# A nanobody against a bacterial DUF86 domain-containing protein

The starting design is a 114-residue nanobody that lays its three CDRs and part of its framework against a mostly helical face of a bacterial DUF86 domain-containing protein.

Target sequence: MIDRELVTRKMVLIAADLSTLEAVARKDRASYLASPTDELVAERLLERMIGRMIDINFHVITEAGQPPPADYYESFIRLSRLGALDHEFATRIAGCAGLRNRIVHEYDEIDPARVHEALQSAVEDIPAYLRRINEYLGQAPG

Starting design: QVQLVESGGGLVQVGGSLRLSCVVSGSIFDYYIMGWYRQAPGKRREMVADIFSGGAANYAGSVKGRFTISRDNAKKTSYLQMNNVKPEDTGVYYCRLDSDGDYWGQGTQVTVSS

Folding the sequences together gives this model.
Amino acid sequence: MIDRELVTRKMVLIAADLSTLEAVARKDRASYLASPTDELVAERLLERMIGRMIDINFHVITEAGQPPPADYYESFIRLSRLGALDHEFATRIAGCAGLRNRIVHEYDEIDPARVHEALQSAVEDIPAYLRRINEYLGQAPG
Amino acid sequence: QVQLVESGGGLVQVGGSLRLSCVVSGSIFDYYIMGWYRQAPGKRREMVADIFSGGAANYAGSVKGRFTISRDNAKKTSYLQMNNVKPEDTGVYYCRLDSDGDYWGQGTQVTVSS
């Protein structure tokens, strides 16, 4: 049975980071690249937010009685099979698993211009993910 | 307050095995990510493995097949089993907890000798 309170707490934490993420994303490329502080903030926010989404994915899949996904990318794809995400959206947002892995592996070497590009998608995709999970929780028996 | 205490580091011969432990004390959320990172002299810190509260694990390519991360949620402990160690595994290994905050241990030295 999905722990709705736990999932909601994780979603609230993701949502709490959105305003800061949006503020950094609104800076143009040149301003962002000139700001080591913005780079650190963006990388930490993306890492934290994506990690929490993956944690939610695994909980939902496991509580639906399915085996754990083989990796973090598949965790998003498996949500589409459950009807929580449509397939096109799931495939698009699943790419964030690779971004998180690069951030944790390469955070001194990651290209900040690529992170700034990822911010442009994240400010739309993360709220969309939260809406779809919330709708899915409303459909599941309590 | 949250504290992470690592143990199990030390000297190990090439091809040998070593098991690291990290115990979390204090209050944390029910769902959290535990990880192990390492830093060799003159190199950047890199992720070795992480493990989600449900048991899903991810590994750096350089350790996949040789290292295994596991966790005991009741004891709030993560383990890193290091098998078939190589000289390049030498470094300071840090435990990480990503929960309602981002927490790190003080690190434990692992030295692989021939």

Numbering is sequential along each chain, not by an antibody scheme. The binder's CDR1 rests against target L6, R9, K10, L13 and G51. CDR2 surrounds target Y72 and forms a salt bridge with R100, while CDR3 meets the charges of target R44 and E47. In the framework, binder M47 covers target V104 and H105, and the binder's own R44 pairs with target D108 and E109.

All structures and binding outcomes here are computed predictions, not measurements.

## Round 1: F52N

With F52N engineered into the binder, the target is predicted to find it a looser partner. In CDR2, F52 lies against target G51, I54, D55 and Y72. The asparagine variant cannot be placed reliably on the target, perhaps because the small amide gives up the ring's broad packing surface.

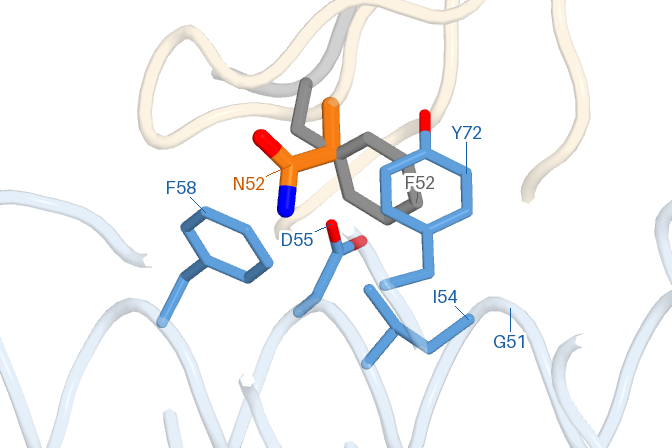
F52N beside target G51, I54, D55, F58 and Y72, with the old side chain gray, the new one orange and target residues blue. The close-ups each come from a single predicted structure, whose polar contacts are dashed; the text follows the consensus of the predictions, so the two can differ.

## Round 2: Y32E, F52N and A56G

The variant with Y32E, F52N and A56G is modelled to bind far more strongly than the starting design. N52 now sits against target F58, previously contacted by A56, and the G56 backbone hydrogen-bonds to target Y72. In CDR1, position 32 only grazes the target before and after.

Since F52N alone is unfavorable, context matters: removing the alanine methyl may let CDR2 settle differently, though no single change can take the credit. All three are carried forward.

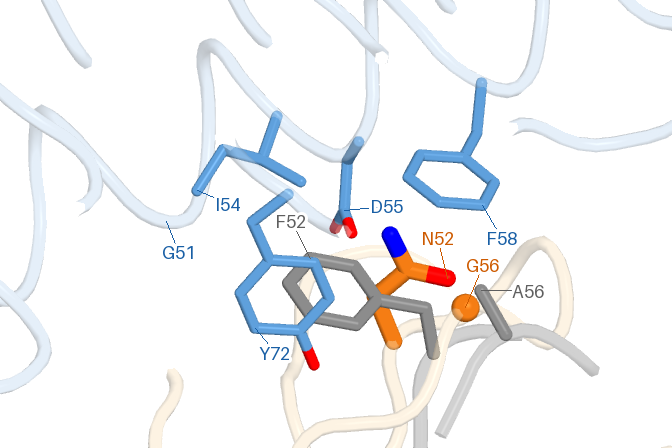
F52N and A56G with target D55, F58 and Y72.

## Round 3: D50Y

D50Y, applied to this new design, yields a far looser predicted binder. D50 in CDR2 hydrogen-bonds to target Y72 and forms a salt bridge with R100. The variant has no dependable placement, plausibly because tyrosine removes the charge and crowds the site.

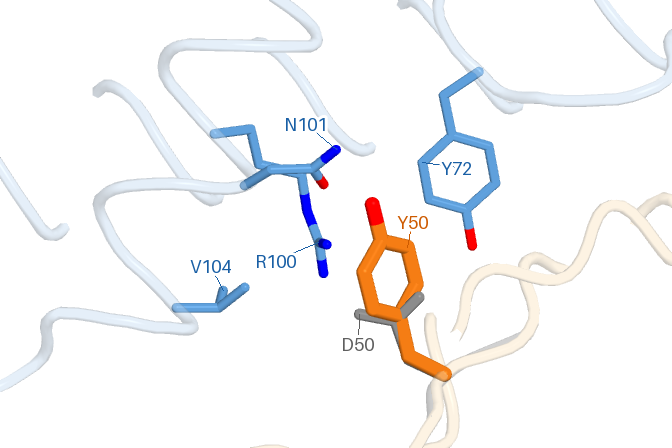
D50Y laid onto the earlier design's pose, near target Y72, R100, N101 and V104.

## Round 4: D98W

Once D98W is in the sequence, predicted affinity is far higher. In CDR3, D98 pairs with target R44 but also lies near the like charge of E47. Tryptophan packs along target R44, E47 and R48 and hydrogen-bonds to the R44 backbone, while CDR1 gains contacts with target L6 and K10.

Charged side chains have hydrocarbon stems, and covering these while relieving repulsion probably explains the gain. D98W is kept.

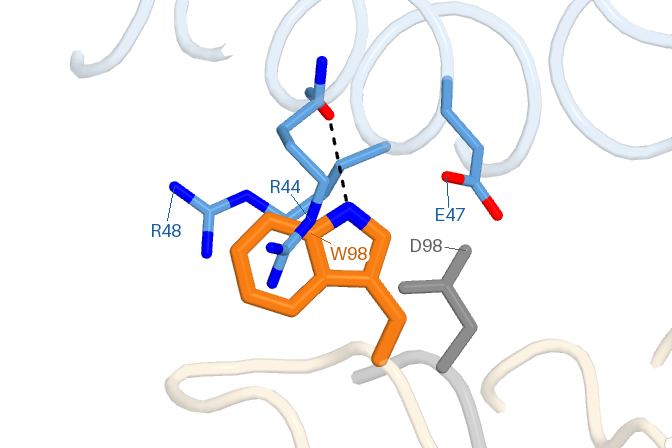
D98W against target R44, E47 and R48.

## Round 5: D50E

If D50E is introduced, the binder is expected to be a much looser partner. Glutamate keeps the bonds to target Y72 and R100, and binder S53 gains one to D55. However, binder G56, W98 and S99 lose their hydrogen bonds to target Y72, R44 and R48, respectively. The extra methylene may push the loops out of register.

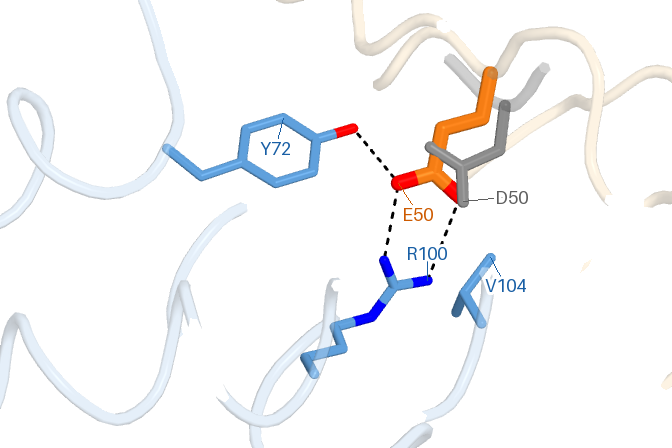
D50E with target Y72, R100 and V104.

## Round 6: D30Y, I33S and G54V

Combining D30Y, I33S and G54V gives a variant computed to bind far less strongly than the best design so far. Position 30 has no lasting contact either way. V54 reaches target F58, but S33 gives up isoleucine's packing against target G51, and binder W98 loses its hold on target R44 and E47. Lost packing is a likely cause, although the changes cannot be separated.

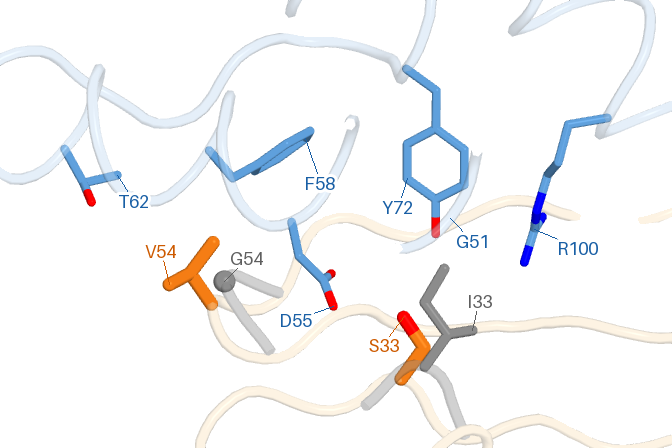
I33S and G54V among target G51, D55, F58 and Y72.

## Round 7: A57T

A57T yields a binder predicted to be about equivalent to the best design so far. Either side chain at this CDR2 position only brushes target Y72, so the added hydroxyl and methyl appear to have little to engage. Alanine stays.

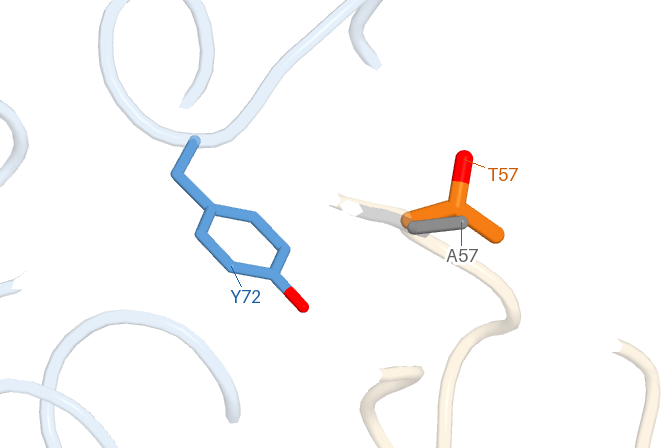
A57T next to target Y72.

## Round 8: G56Y

With G56Y in place, computed affinity is far lower. Tyrosine leans on target F58, but the backbone hydrogen bond to target Y72 disappears. Glycine probably permits a close approach or a loop shape that a large side chain prevents.

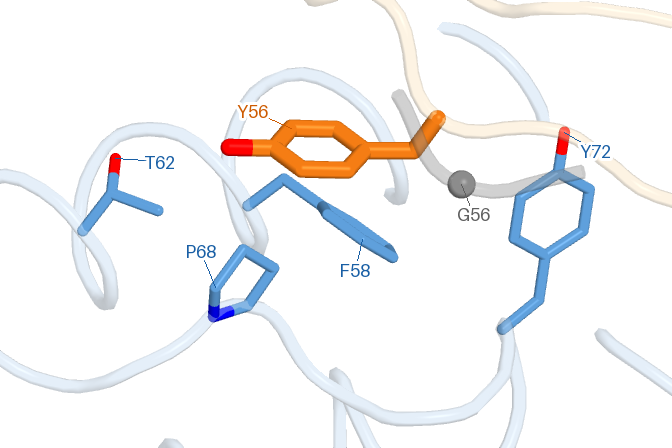
G56Y near target F58, T62, P68 and Y72.

## Round 9: W98L

If W98L is built in, the target is predicted to find the binder a tighter partner. Leucine keeps the packing against target E47 and R48 and lets go of R44. Elsewhere, binder I33 reaches target R100 and S53 hydrogen-bonds to target D55, although CDR1 loses its L6 packing and K10 salt bridge.

A smaller hydrophobic side chain may let the center of the interface seat more closely. W98L is carried forward.

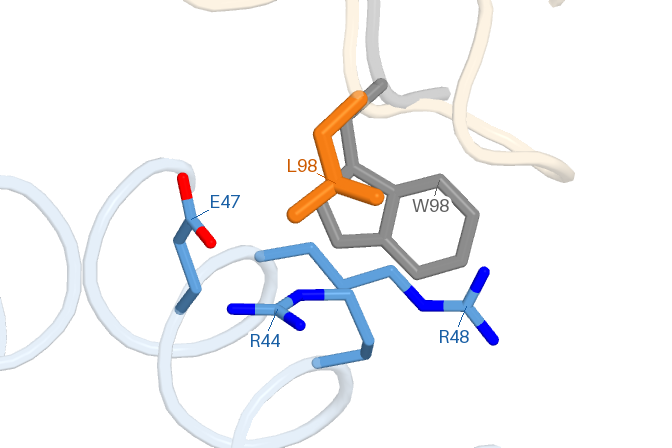
W98L against target R44, E47 and R48.

## Round 10: L98Y

The L98Y variant is modelled to bind less strongly than the leucine design. Like tryptophan, tyrosine contacts target R44, E47 and R48 and hydrogen-bonds to the R44 backbone, while binder D30 loses its salt bridge with target R9. Reaching R44 with a ring seems to come at a cost to the fit elsewhere.

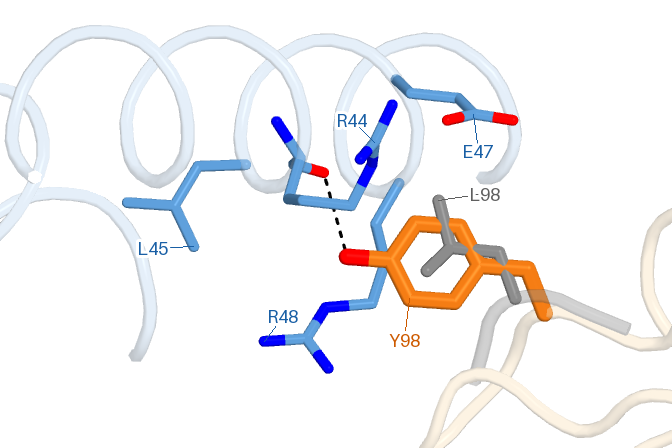
L98Y with target R44, L45, E47 and R48.

## Round 11: G54W

Applying G54W yields a much looser binder in the prediction. Glycine at this CDR2 position hardly meets target F58, whereas tryptophan spreads over L6, D55, F58 and H59. Yet binder I33 comes away from target G51 and R100, suggesting that the added bulk props the interface open.

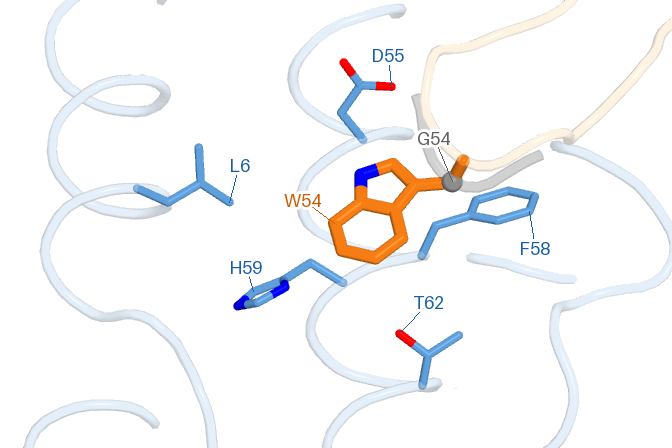
G54W among target L6, D55, F58 and H59.

## Round 12: I33N

Once I33N is made, expected affinity is lower. Isoleucine in CDR1 fits against target G51, Y72 and R100, and asparagine trades that packing for a hydrogen bond to R100. Binder N52 also loses contacts with target D55, F58 and Y72. Nonpolar bulk here appears to support the neighboring loop.

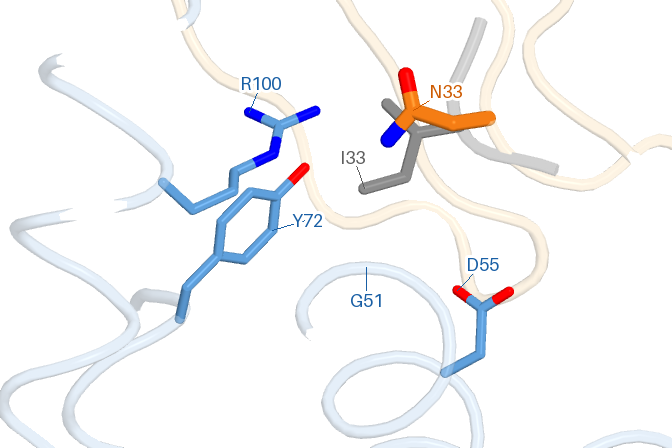
I33N with target G51, D55, Y72 and R100.

## Round 13: I51L, N52R and Y59N

With I51L, N52R and Y59N engineered into CDR2, the binder is predicted to be a far looser partner, and no reliable bound arrangement emerges. I51 and Y59 make only glancing contact, whereas N52 nestles against target F58 and Y72 and hydrogen-bonds to D55 and the Y72 backbone. A long arginine may not fit there, but its effect is not isolated.

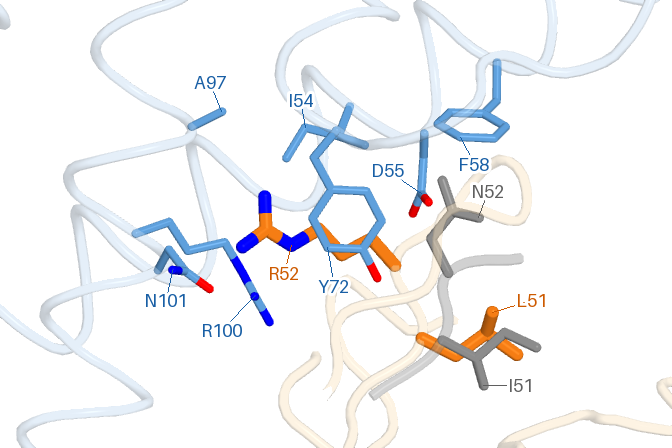
N52R and I51L laid onto the earlier design's pose, near target D55, F58, Y72 and R100.

## Round 14: E32Y

The E32Y variant, which restores the original residue, is computed to bind far less strongly. In the best design so far, E32 forms a salt bridge with target R52 despite the nearby negative charge of D55. Tyrosine merely skims D55, and binder I33 and N52 lose contact with target R100 and Y72, respectively. This isolates a contribution from glutamate, probably through charge pairing.

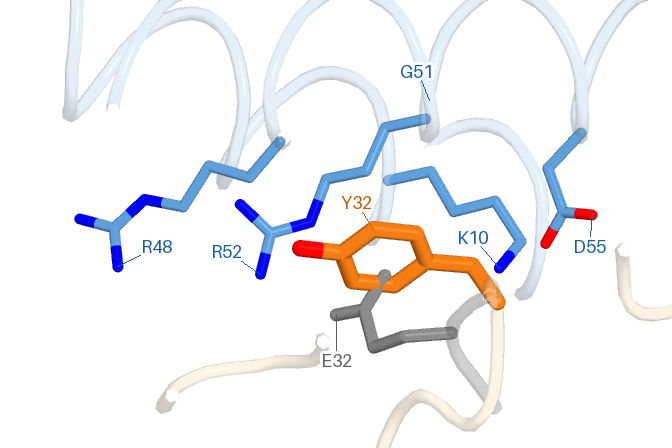
E32Y beside target K10, R52 and D55.

## Round 15: D102Q

D102Q yields a far looser modelled binder. In CDR3, D102 only skirts target R44 and Y107, and glutamine remains marginal near R44, so local contacts do not explain the size of the effect. Farther away, binder D30 switches from target R9 to K10, and I33 parts from target G51 and R100.

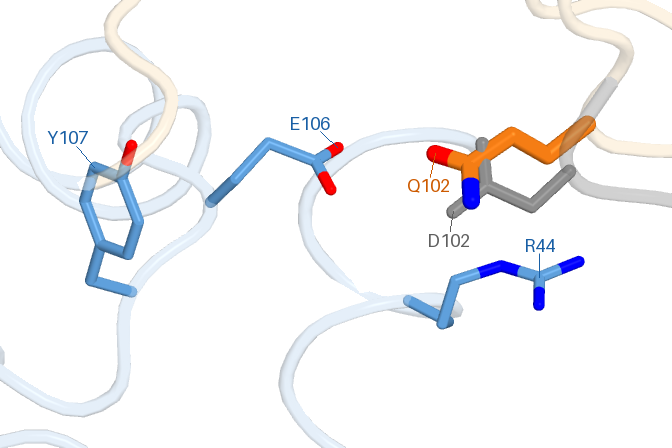
D102Q near target R44, E106 and Y107.

## Round 16: L98R

With L98R in the sequence, predicted affinity is far lower. Arginine hydrogen-bonds to the backbone of target R44, but gives up packing against E47 and brings a positive charge close to target R44 and R48. Repulsion likely disturbs the fit, as binder I33 and N52 also lose contacts.

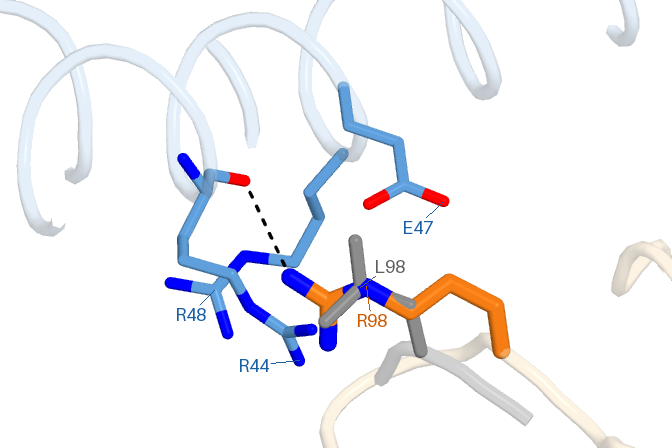
L98R with target R44, E47 and R48.

## Round 17: F29D, I33L and D100E

If F29D, I33L and D100E are introduced together, the binder is expected to be a much looser partner. Position 29 loses its light contact with target R9 and L13, while E100 gains a backbone hydrogen bond to target R48. L33 scarcely reaches target Y72 and R100, and binder N52 loses Y72. Isoleucine's branching may matter, though the other changes could contribute.

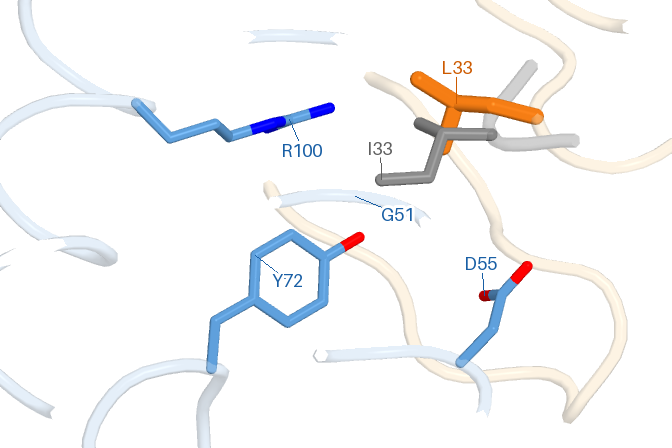
I33L among target G51, D55, Y72 and R100.

## The final design

The best design overall comes from round 9. It carries Y32E, F52N, A56G and D98L, has a confidently modelled interface, and is predicted to bind far more strongly than the start.

Final sequence: QVQLVESGGGLVQVGGSLRLSCVVSGSIFDYEIMGWYRQAPGKRREMVADINSGGGANYAGSVKGRFTISRDNAKKTSYLQMNNVKPEDTGVYYCRLLSDGDYWGQGTQVTVSS

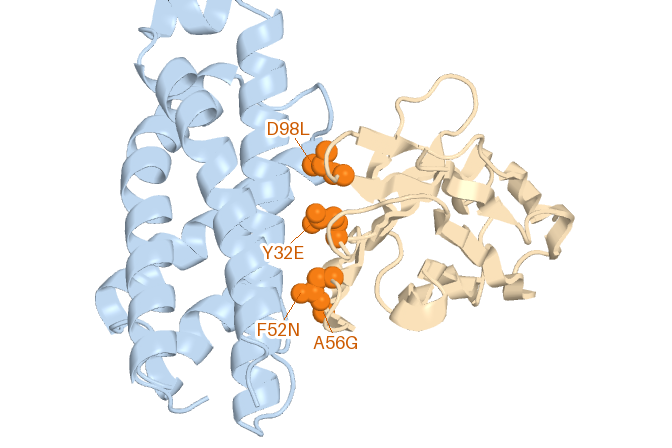
The final complex, with the target pale blue, the binder pale orange and side chains that differ from the start as orange spheres.

## What this target wants from a binder

The predictions favor a close fit around target G51, D55, F58, Y72 and R100. On the binder, that means a branched hydrophobic I33, a short acidic D50, and small polar N52 and S53, with N52 favored in the company of E32 and G56. Glycine is preferred to a large aromatic at both 54 and 56.

Around this center, they favor acidic D30 and E32 facing target R9 and R52, and a medium-sized hydrophobic L98 across target E47 and R48. Binder D102 is worth keeping despite its sparse contacts, while position 57 tolerates threonine. Binder R44, M47, N58, R96, S99 and W104 also contact the target, but their preferences are untested.

The predictions disfavor charge at 98, a longer side chain at 50, a polar one at 33, and added bulk that gains local contacts while pulling binder I33 or N52 away from the target.